# Tuning a nanobody against an FCP1 homology domain

The starting design is a nanobody that sits across a loop and a neighboring helix of its target, an FCP1 homology domain-containing protein from Gammaproteobacteria.

Target sequence: MGPLPSIHVVLFLDFDGVVHKCQNESFERMHLIERLLDASPSMFIVISSSWRECGSITYLKSLFRSPYRDRVIGATPSLYLPSGSIGVRAAECEDFVTRHKVKAFICLDDDATLFPPEYPHLFRTDYYTGVNEKDLTDLIARYNVLMTRFY

Starting nanobody: EVQLQASGGGFVQPGGSLRLSCAASGSSDDLNNVGWFRQAPGKEREFVSAIIGAIIEMSYYADSVKGRFTISRDNSKNTVYLQMNSLRAEDTATYYCAPPIRRRNRNDDGYWGQGTQVTVSS

Backbone model:
Amino acid sequence: MGPLPSIHVVLFLDFDGVVHKCQNESFERMHLIERLLDASPSMFIVISSSWRECGSITYLKSLFRSPYRDRVIGATPSLYLPSGSIGVRAAECEDFVTRHKVKAFICLDDDATLFPPEYPHLFRTDYYTGVNEKDLTDLIARYNVLMTRFY
Amino acid sequence: EVQLQASGGGFVQPGGSLRLSCAASGSSDDLNNVGWFRQAPGKEREFVSAIIGAIIEMSYYADSVKGRFTISRDNSKNTVYLQMNSLRAEDTATYYCAPPIRRRNRNDDGYWGQGTQVTVSS
């Protein structure tokens, strides 16, 4: 991965329970992520999903339509921690933040147990619906707040 | 590439204590995610403990060491410590410190570095 643009908001993107219902693998909600990217020109995606453990970055990028693939800039590392550890996803995301000097980020995920309690960067979706229209509105608002705060 | 050096091993009687050190040669950012692992002769390398996170610090322990071992980080000394109390014979192993990243090549000696030997015996 090359250096991040100087103006950025990283979206750490989970798949299951976010871009589709549960684990149904339909990607039925991906169009909302696309609309988020359209409304958020300095947002870049880093994949935090467990899908990154079985697929290449080339494959993971191919899950996005062509106009959006260049917005997918990487994936978080998998940490070697005990099964059932609390906060693992936050730790994986923060490793990326430190190594790449990320200034502003959002973790989009349905599973709060993967994060410390009241983790400030977590935007939680409903596992059973995935991201929805209200979430999209709120995510755009959060992006704009971050842009004002850091840039 | 992160370079971490483990030290502080030795010989100790059961019930005794040792403190291991994991020193970073670069910036204190190299200590944001540090894991301790151990390997006894003839056994697979196993997770012992980890300290994770620059902003919200999280500590993790294998069940076999919970309550006996404590991991801590001192950024002013560029060092992570593993305080090992109430040591048992089964804690005898070579101890390694490294970023706790799952790797496909488990036998990468450059990644694991030299370990420090801990021997618990009467």

Residues are numbered sequentially along each chain, not by an antibody scheme. Of the nanobody's three binding loops, CDR1 meets the target's helix at D95 and T98. CDR2 covers the target's hydrophobic L79, A91, P116 and Y119, while CDR3 pairs its backbone with the target's loop at S78 and Y80. The nanobody's framework adds F37, F47 and Y60 along that same loop.

Every structure and effect on binding here is a prediction, presumably a reasonable guess but never a measurement. Each round mutates the running best, initially this nanobody.

## Round 1: A50P and R102K

In CDR2, A50 grazes the target's L81, while R102 in CDR3 shares a backbone hydrogen bond with target S78. The pair of mutations is predicted to impair binding and is dropped.

P50 finds no stable partner, K102 loses the hydrogen bond, and the nanobody shifts. Proline may distort the base of CDR2, though its effect is not isolated.

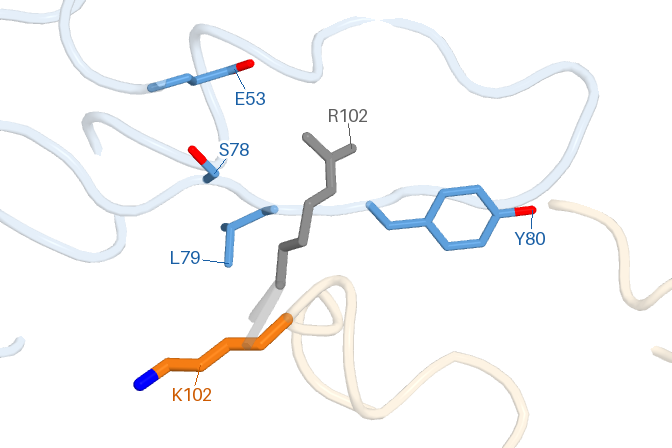
R102K near target E53, S78, L79 and Y80, with the old side chain gray, the new one orange and the target's residues blue. Each close-up shows one of several predicted models, with close polar atoms joined by dashes; only those that persist from model to model count as bonds in the text.

## Round 2: I101Q

I101 in CDR3 skims the target's loop from P77 to Y80. With glutamine here, predicted affinity rises, giving a new running best.

Q101 rests against target Y80 and takes over the backbone hydrogen bond that the nanobody's P100 made to it. In CDR1, N33 gains hydrogen bonds to target E94 and T98, while N32 loses one. The benefit may come from how the loops settle.

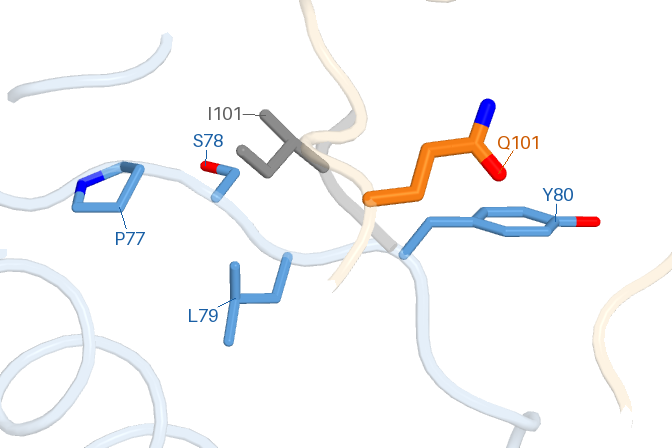
I101Q beside target P77, S78, L79 and Y80.

## Round 3: R104G and R106P

Further along CDR3, R104 brushes the target's E53, and R106 has no lasting contact. Together the mutations are predicted to stabilize the complex, and both are kept.

G104 only grazes target Y80, and P106 stays free. A salt bridge forms between nanobody D109 and target R99 as one between nanobody R102 and target D95 disappears. A reshaped loop is a plausible cause.

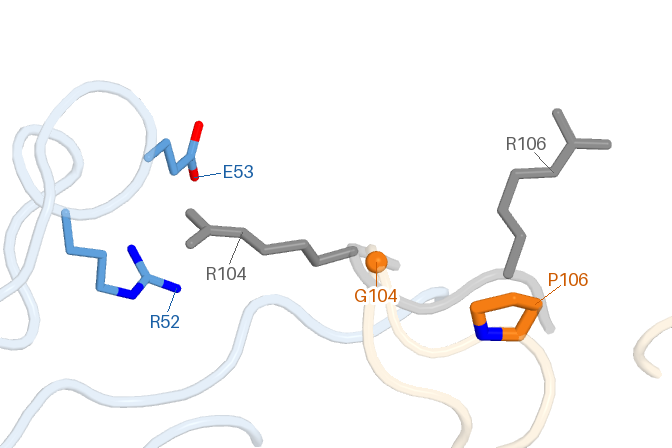
R104G and R106P with target R52 and E53.

## Round 4: I55Y and R103M

I55 in CDR2 just reaches the target's H121. R103 in CDR3 is busier, with a salt bridge to target E53, a backbone hydrogen bond to S78 and contact with Y80. Predicted affinity falls sharply, so the running best stands.

Y55 lies against target E94, F105 and H121, but M103 keeps neither polar interaction. Those losses may outweigh the added packing, or the tyrosine may itself be costly.

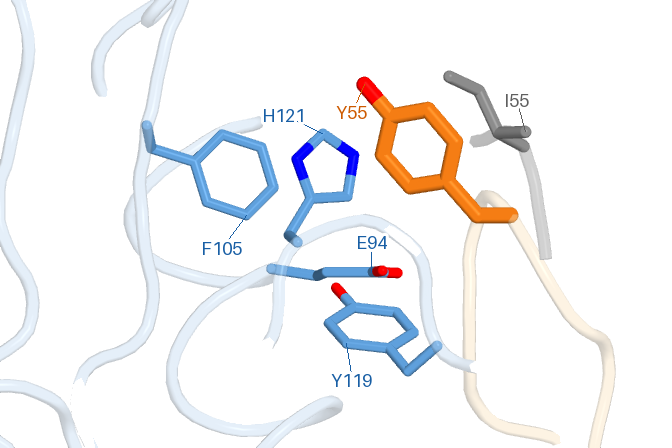
I55Y among target E94, F105, Y119 and H121.

## Round 5: G53S and I55Y

Both CDR2 positions make only faint contact, G53 with the target's E94 and I55 with its H121. This combination is predicted to destabilize the complex severely and is set aside.

The pose moves, Y55 lands on target P116, Y119 and P120, and the nanobody's N33 loses two hydrogen bonds. S53 has no consistent partner. CDR2 may need glycine's flexibility, a smaller residue at 55, or both.

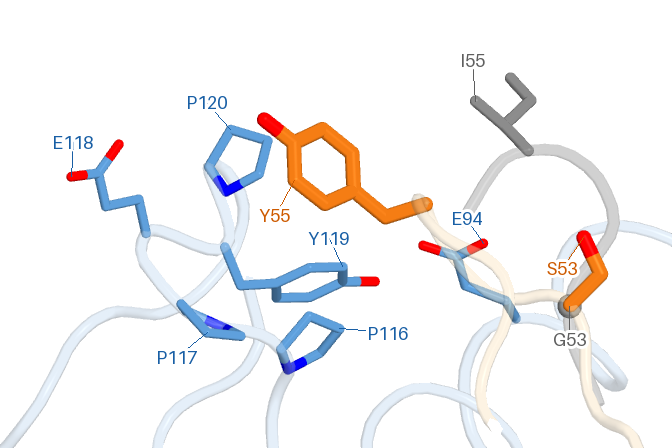
I55Y and G53S with target E94 and P116 through P120, the old binder overlaid on the new pose.

## Round 6: D108N

D108 in CDR3 sits at the edge of the target's R99. Removing its charge leaves predicted affinity about level, and the mutation is not kept.

N108 is just as peripheral, and nanobody R102 regains its salt bridge to target D95 without evident benefit. The charge at 108 seems to matter little.

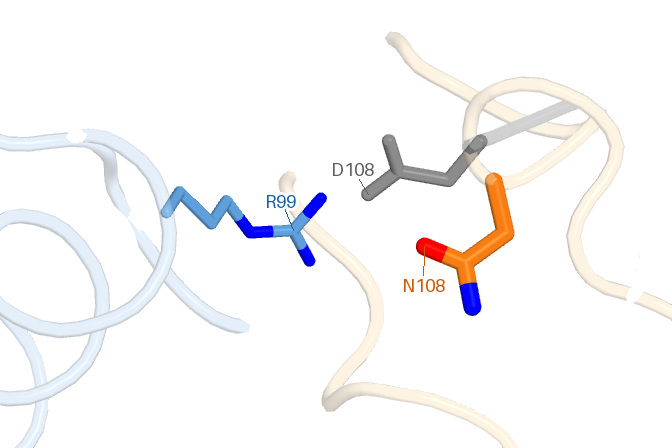
D108N next to target R99.

## Round 7: M58Q and D109W

M58 in CDR2 nestles against the target's A90, A91 and P116, while D109 in CDR3 pairs with its R99. The mutations are predicted to impair binding greatly, and neither is retained.

Q58 holds only the P116 contact, and W109 exchanges the salt bridge for packing against target Y80. A polar amide probably suits the hydrophobic patch less well than methionine, although tryptophan could share the blame.

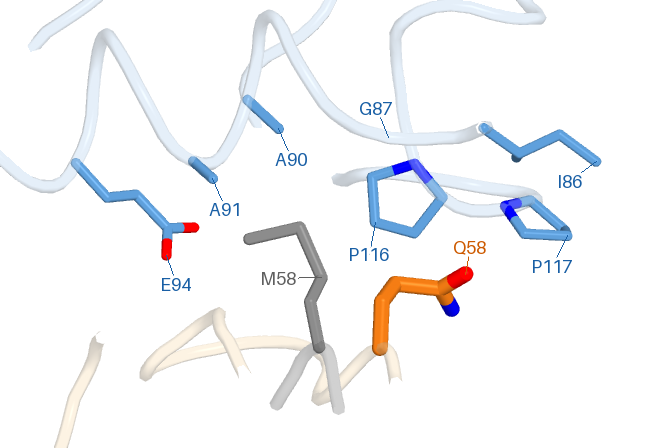
M58Q with target I86, G87, A90, A91, E94, P116 and P117.

## Round 8: R102V

R102 now leans on the target's P77 and R99, putting two positive charges close together. With valine, predicted affinity falls steeply, so arginine stays.

V102 lies along target S78, L79 and Y80, with a backbone hydrogen bond to S78. Meanwhile, nanobody N33 loses its bonds to target E94 and T98. Valine may pull CDR3 into an arrangement that weakens the hold on the helix.

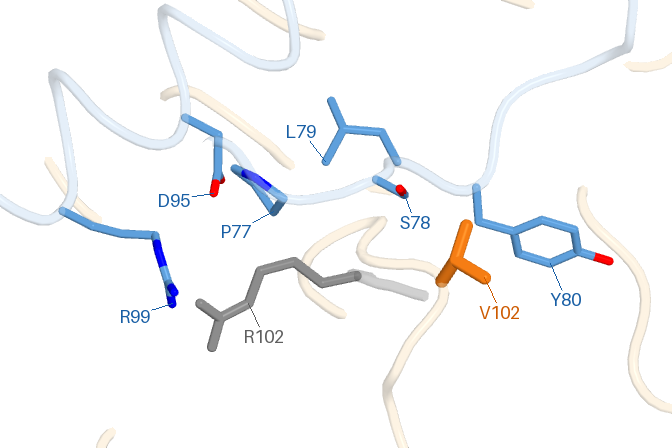
R102V with target P77 through Y80, D95 and R99.

## Round 9: D30G

D30 in CDR1 has no regular partner on the target. Predicted binding is essentially unchanged by glycine, and the running best keeps its aspartate.

G30 is equally unengaged. The salt bridge from nanobody D109 to target R99 disappears, suggesting that this bridge is dispensable.

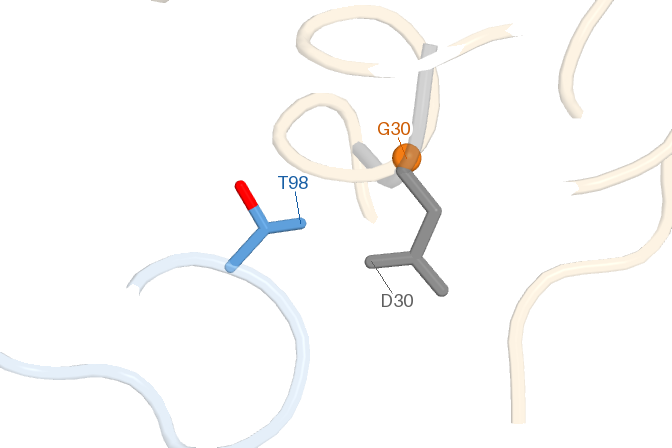
D30G near target T98.

## Round 10: I52V and G104T

I52 in CDR2 rests on the target's A91, and G104 in CDR3 skims its Y80. The pair is predicted to improve binding and joins the running best.

The nanobody settles into a new pose, where V52 contacts target L79, L81 and A91 and T104 has no steady partner. In CDR1, D29 gains hydrogen bonds to target T98 and R99, while N33 gives up two. The smaller valine may allow a snugger fit, but threonine could also act through CDR3's shape.

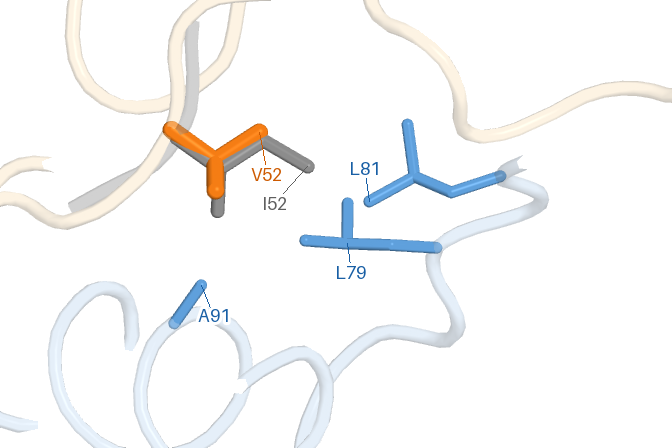
I52V with target L79, L81 and A91, the old binder overlaid on the new pose.

## Round 11: N32T and I56H

N32 in CDR1 hydrogen-bonds to the target's D95 and T98. I56 in CDR2 covers target P116 and Y119, and its backbone bonds to E94. These mutations are predicted to destabilize the complex and are discarded.

H56 adds a hydrogen bond to target E94 but leaves P116. T32 disengages, and nanobody D29 loses its bonds to the helix. One new bond apparently cannot repay those losses.

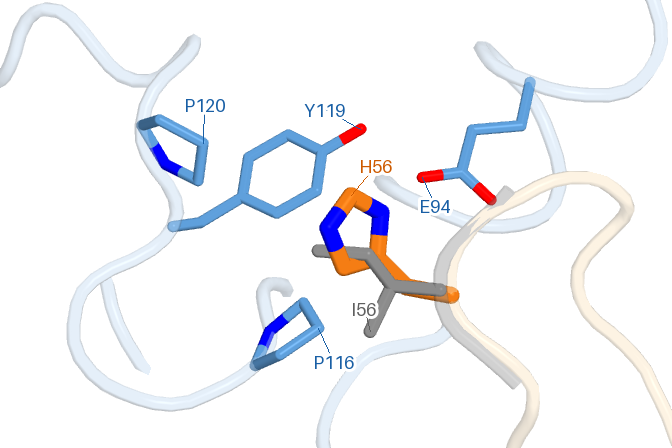
I56H with target E94, P116, Y119 and P120.

## Round 12: D29K

D29 in CDR1 lies against the target's T98 and R99, hydrogen-bonding to both. Predicted affinity falls when its charge is reversed, so aspartate remains.

K29 preserves the packing and the backbone bond to R99 but loses the bond to T98. That loss, along with a positive charge beside the target's arginine, probably explains the cost.

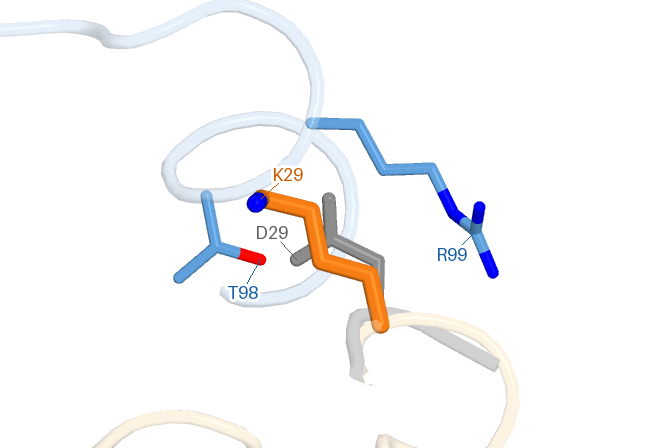
D29K beside target T98 and R99.

## Round 13: Q101Y

In the current pose, Q101 in CDR3 only brushes the target's S78, L79 and Y80. Tyrosine makes no appreciable difference to predicted affinity and is not adopted.

Its ring settles on target P77 and L79, but nanobody V52 and M58 lose contact with target L81 and G87, respectively. Gains and losses may cancel.

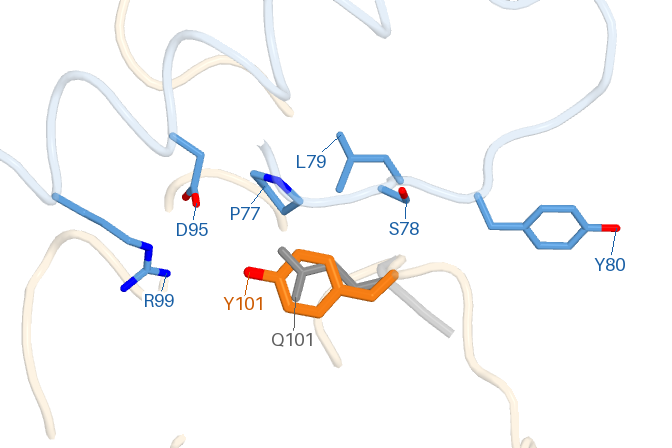
Q101Y with target P77 through Y80, D95 and R99.

## Round 14: I55R and P100F

I55 in CDR2 now sits against the target's E94 and F105, with a backbone bond to E94. P100 in CDR3 contacts target L79 and L81 and pairs backbones with Y80. The mutations are predicted to destabilize the complex strongly, and both are dropped.

R55 forms a salt bridge with target E94 and a hydrogen bond with H121, yet both backbone bonds vanish and the pose shifts. The larger side chains may prevent the close approach those bonds require.

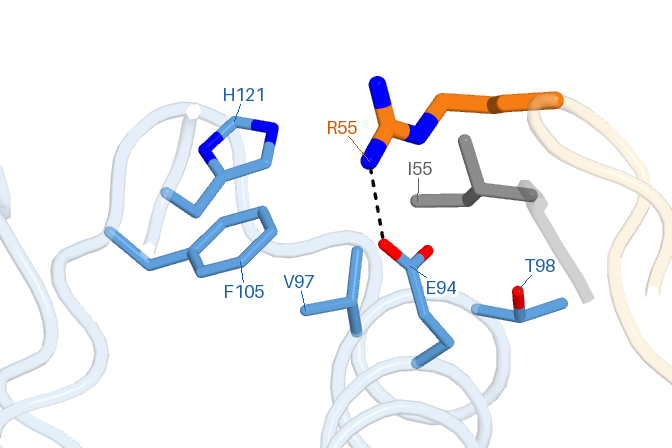
I55R among target E94, V97, T98, F105 and H121.

## Round 15: D30A and G53T

D30 in CDR1 now has a salt bridge to the target's R99, and G53 in CDR2 lightly touches its A91 and E94. A large fall in predicted affinity leaves the running best in place.

A30 loses the bridge, nanobody D29 loses its hydrogen bonds, and T53 merely grazes target E94. Both the missing charge and a branched residue in place of glycine could contribute.

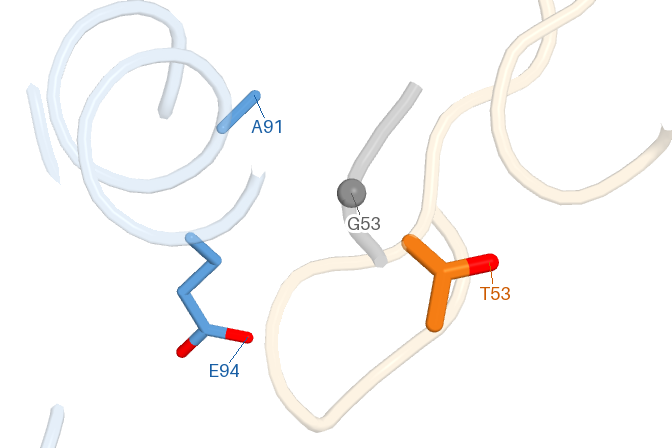
G53T beside target A91 and E94.

## Round 16: Q101L and R102G

These CDR3 neighbors make glancing contacts, Q101 with the target's S78 through Y80 and R102 with Y80 alone. Predicted affinity holds roughly steady, and neither mutation is carried forward.

L101 and G102 keep the same light contacts. In this pose, neither original side chain seems important.

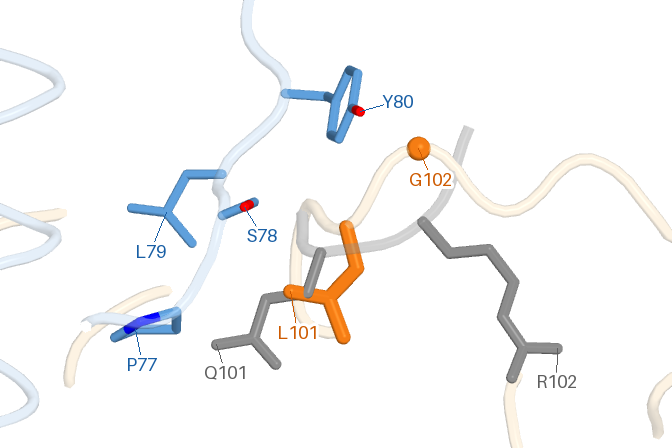
Q101L and R102G along target P77, S78, L79 and Y80.

## Round 17: A50F and R103Y

A50 in CDR2 just meets the target's L81, as R103 in CDR3 does its Y80. Two aromatic replacements are predicted to impair binding severely and are rejected.

No reliable pose emerges, so contacts cannot explain the result. One possibility is that position 50 lacks room for a ring.

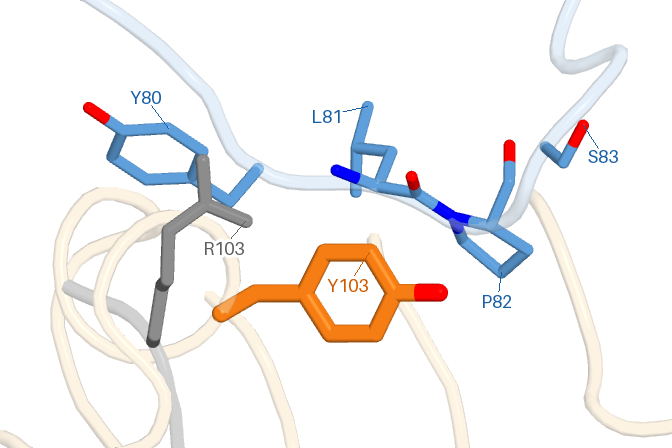
R103Y with target Y80, L81, P82 and S83, the variant overlaid on the earlier design's pose.

## Round 18: A50L and G53H

Both small CDR2 residues touch the target lightly, A50 at L81 and G53 at A91 and E94. Predicted affinity falls a long way, and the running best is unchanged.

L50 does press against target L81, while H53 skims T98. But the nanobody shifts and its D29 loses hold of the helix, suggesting that added bulk displaces the interface.

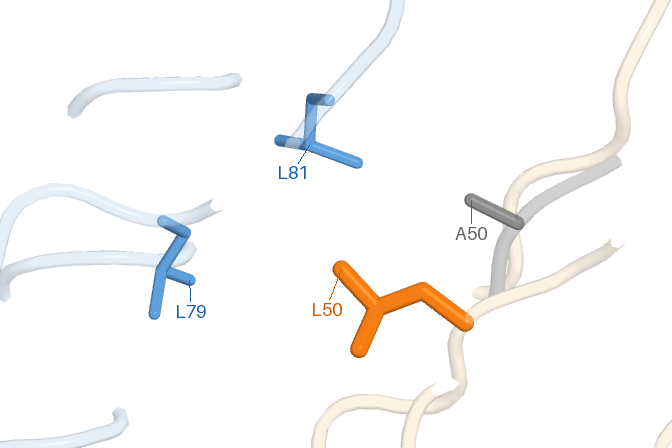
A50L beside target L79 and L81.

## The best design: I52V, I101Q, R104T and R106P

The round 10 design ranks highest, with predicted binding far better than the start's.

Final nanobody: EVQLQASGGGFVQPGGSLRLSCAASGSSDDLNNVGWFRQAPGKEREFVSAIVGAIIEMSYYADSVKGRFTISRDNSKNTVYLQMNSLRAEDTATYYCAPPQRRTNPNDDGYWGQGTQVTVSS

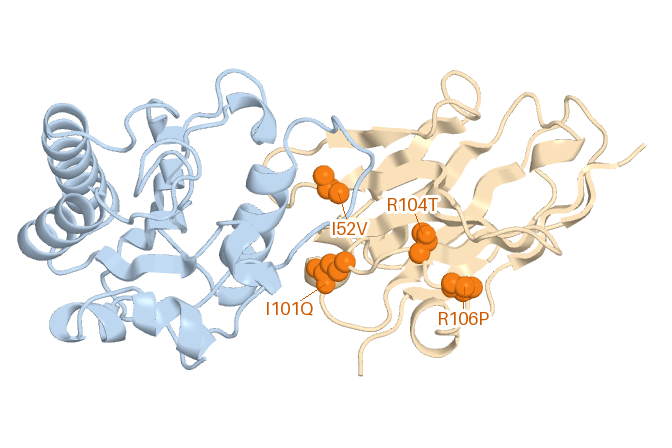
The whole final complex, with the target pale blue, the binder pale orange and side chains that differ from the start as orange spheres.

## What this target wants from a binder

Along the target's helix, the predictions favor acidic and polar partners. The nanobody's D29 and D30 engage target T98 and R99, while its N32 and N33 hydrogen-bond to target D95. The backbone of nanobody residues 54 to 56 bonds to target E94.

Elsewhere they favor closely fitting hydrophobic side chains. The target's L79 and L81 take the nanobody's compact V52 and P100, supported by framework aromatics F47 and Y60, and P100 also pairs backbones with target Y80. Nanobody I55, I56 and M58 together cover target F105, P116 and Y119.

The clearest things to avoid in the nanobody are lysine at 29 and valine at 102, each predicted to impair binding on its own. Enlarging A50 or G53, or replacing I55, I56 or M58, also looks unfavorable, though that evidence comes only from paired mutations. Positions 101 and 108 appear more tolerant. Overall, the predictions favor holding the target's loop and helix together, and an extra local contact rarely pays if it loosens CDR1.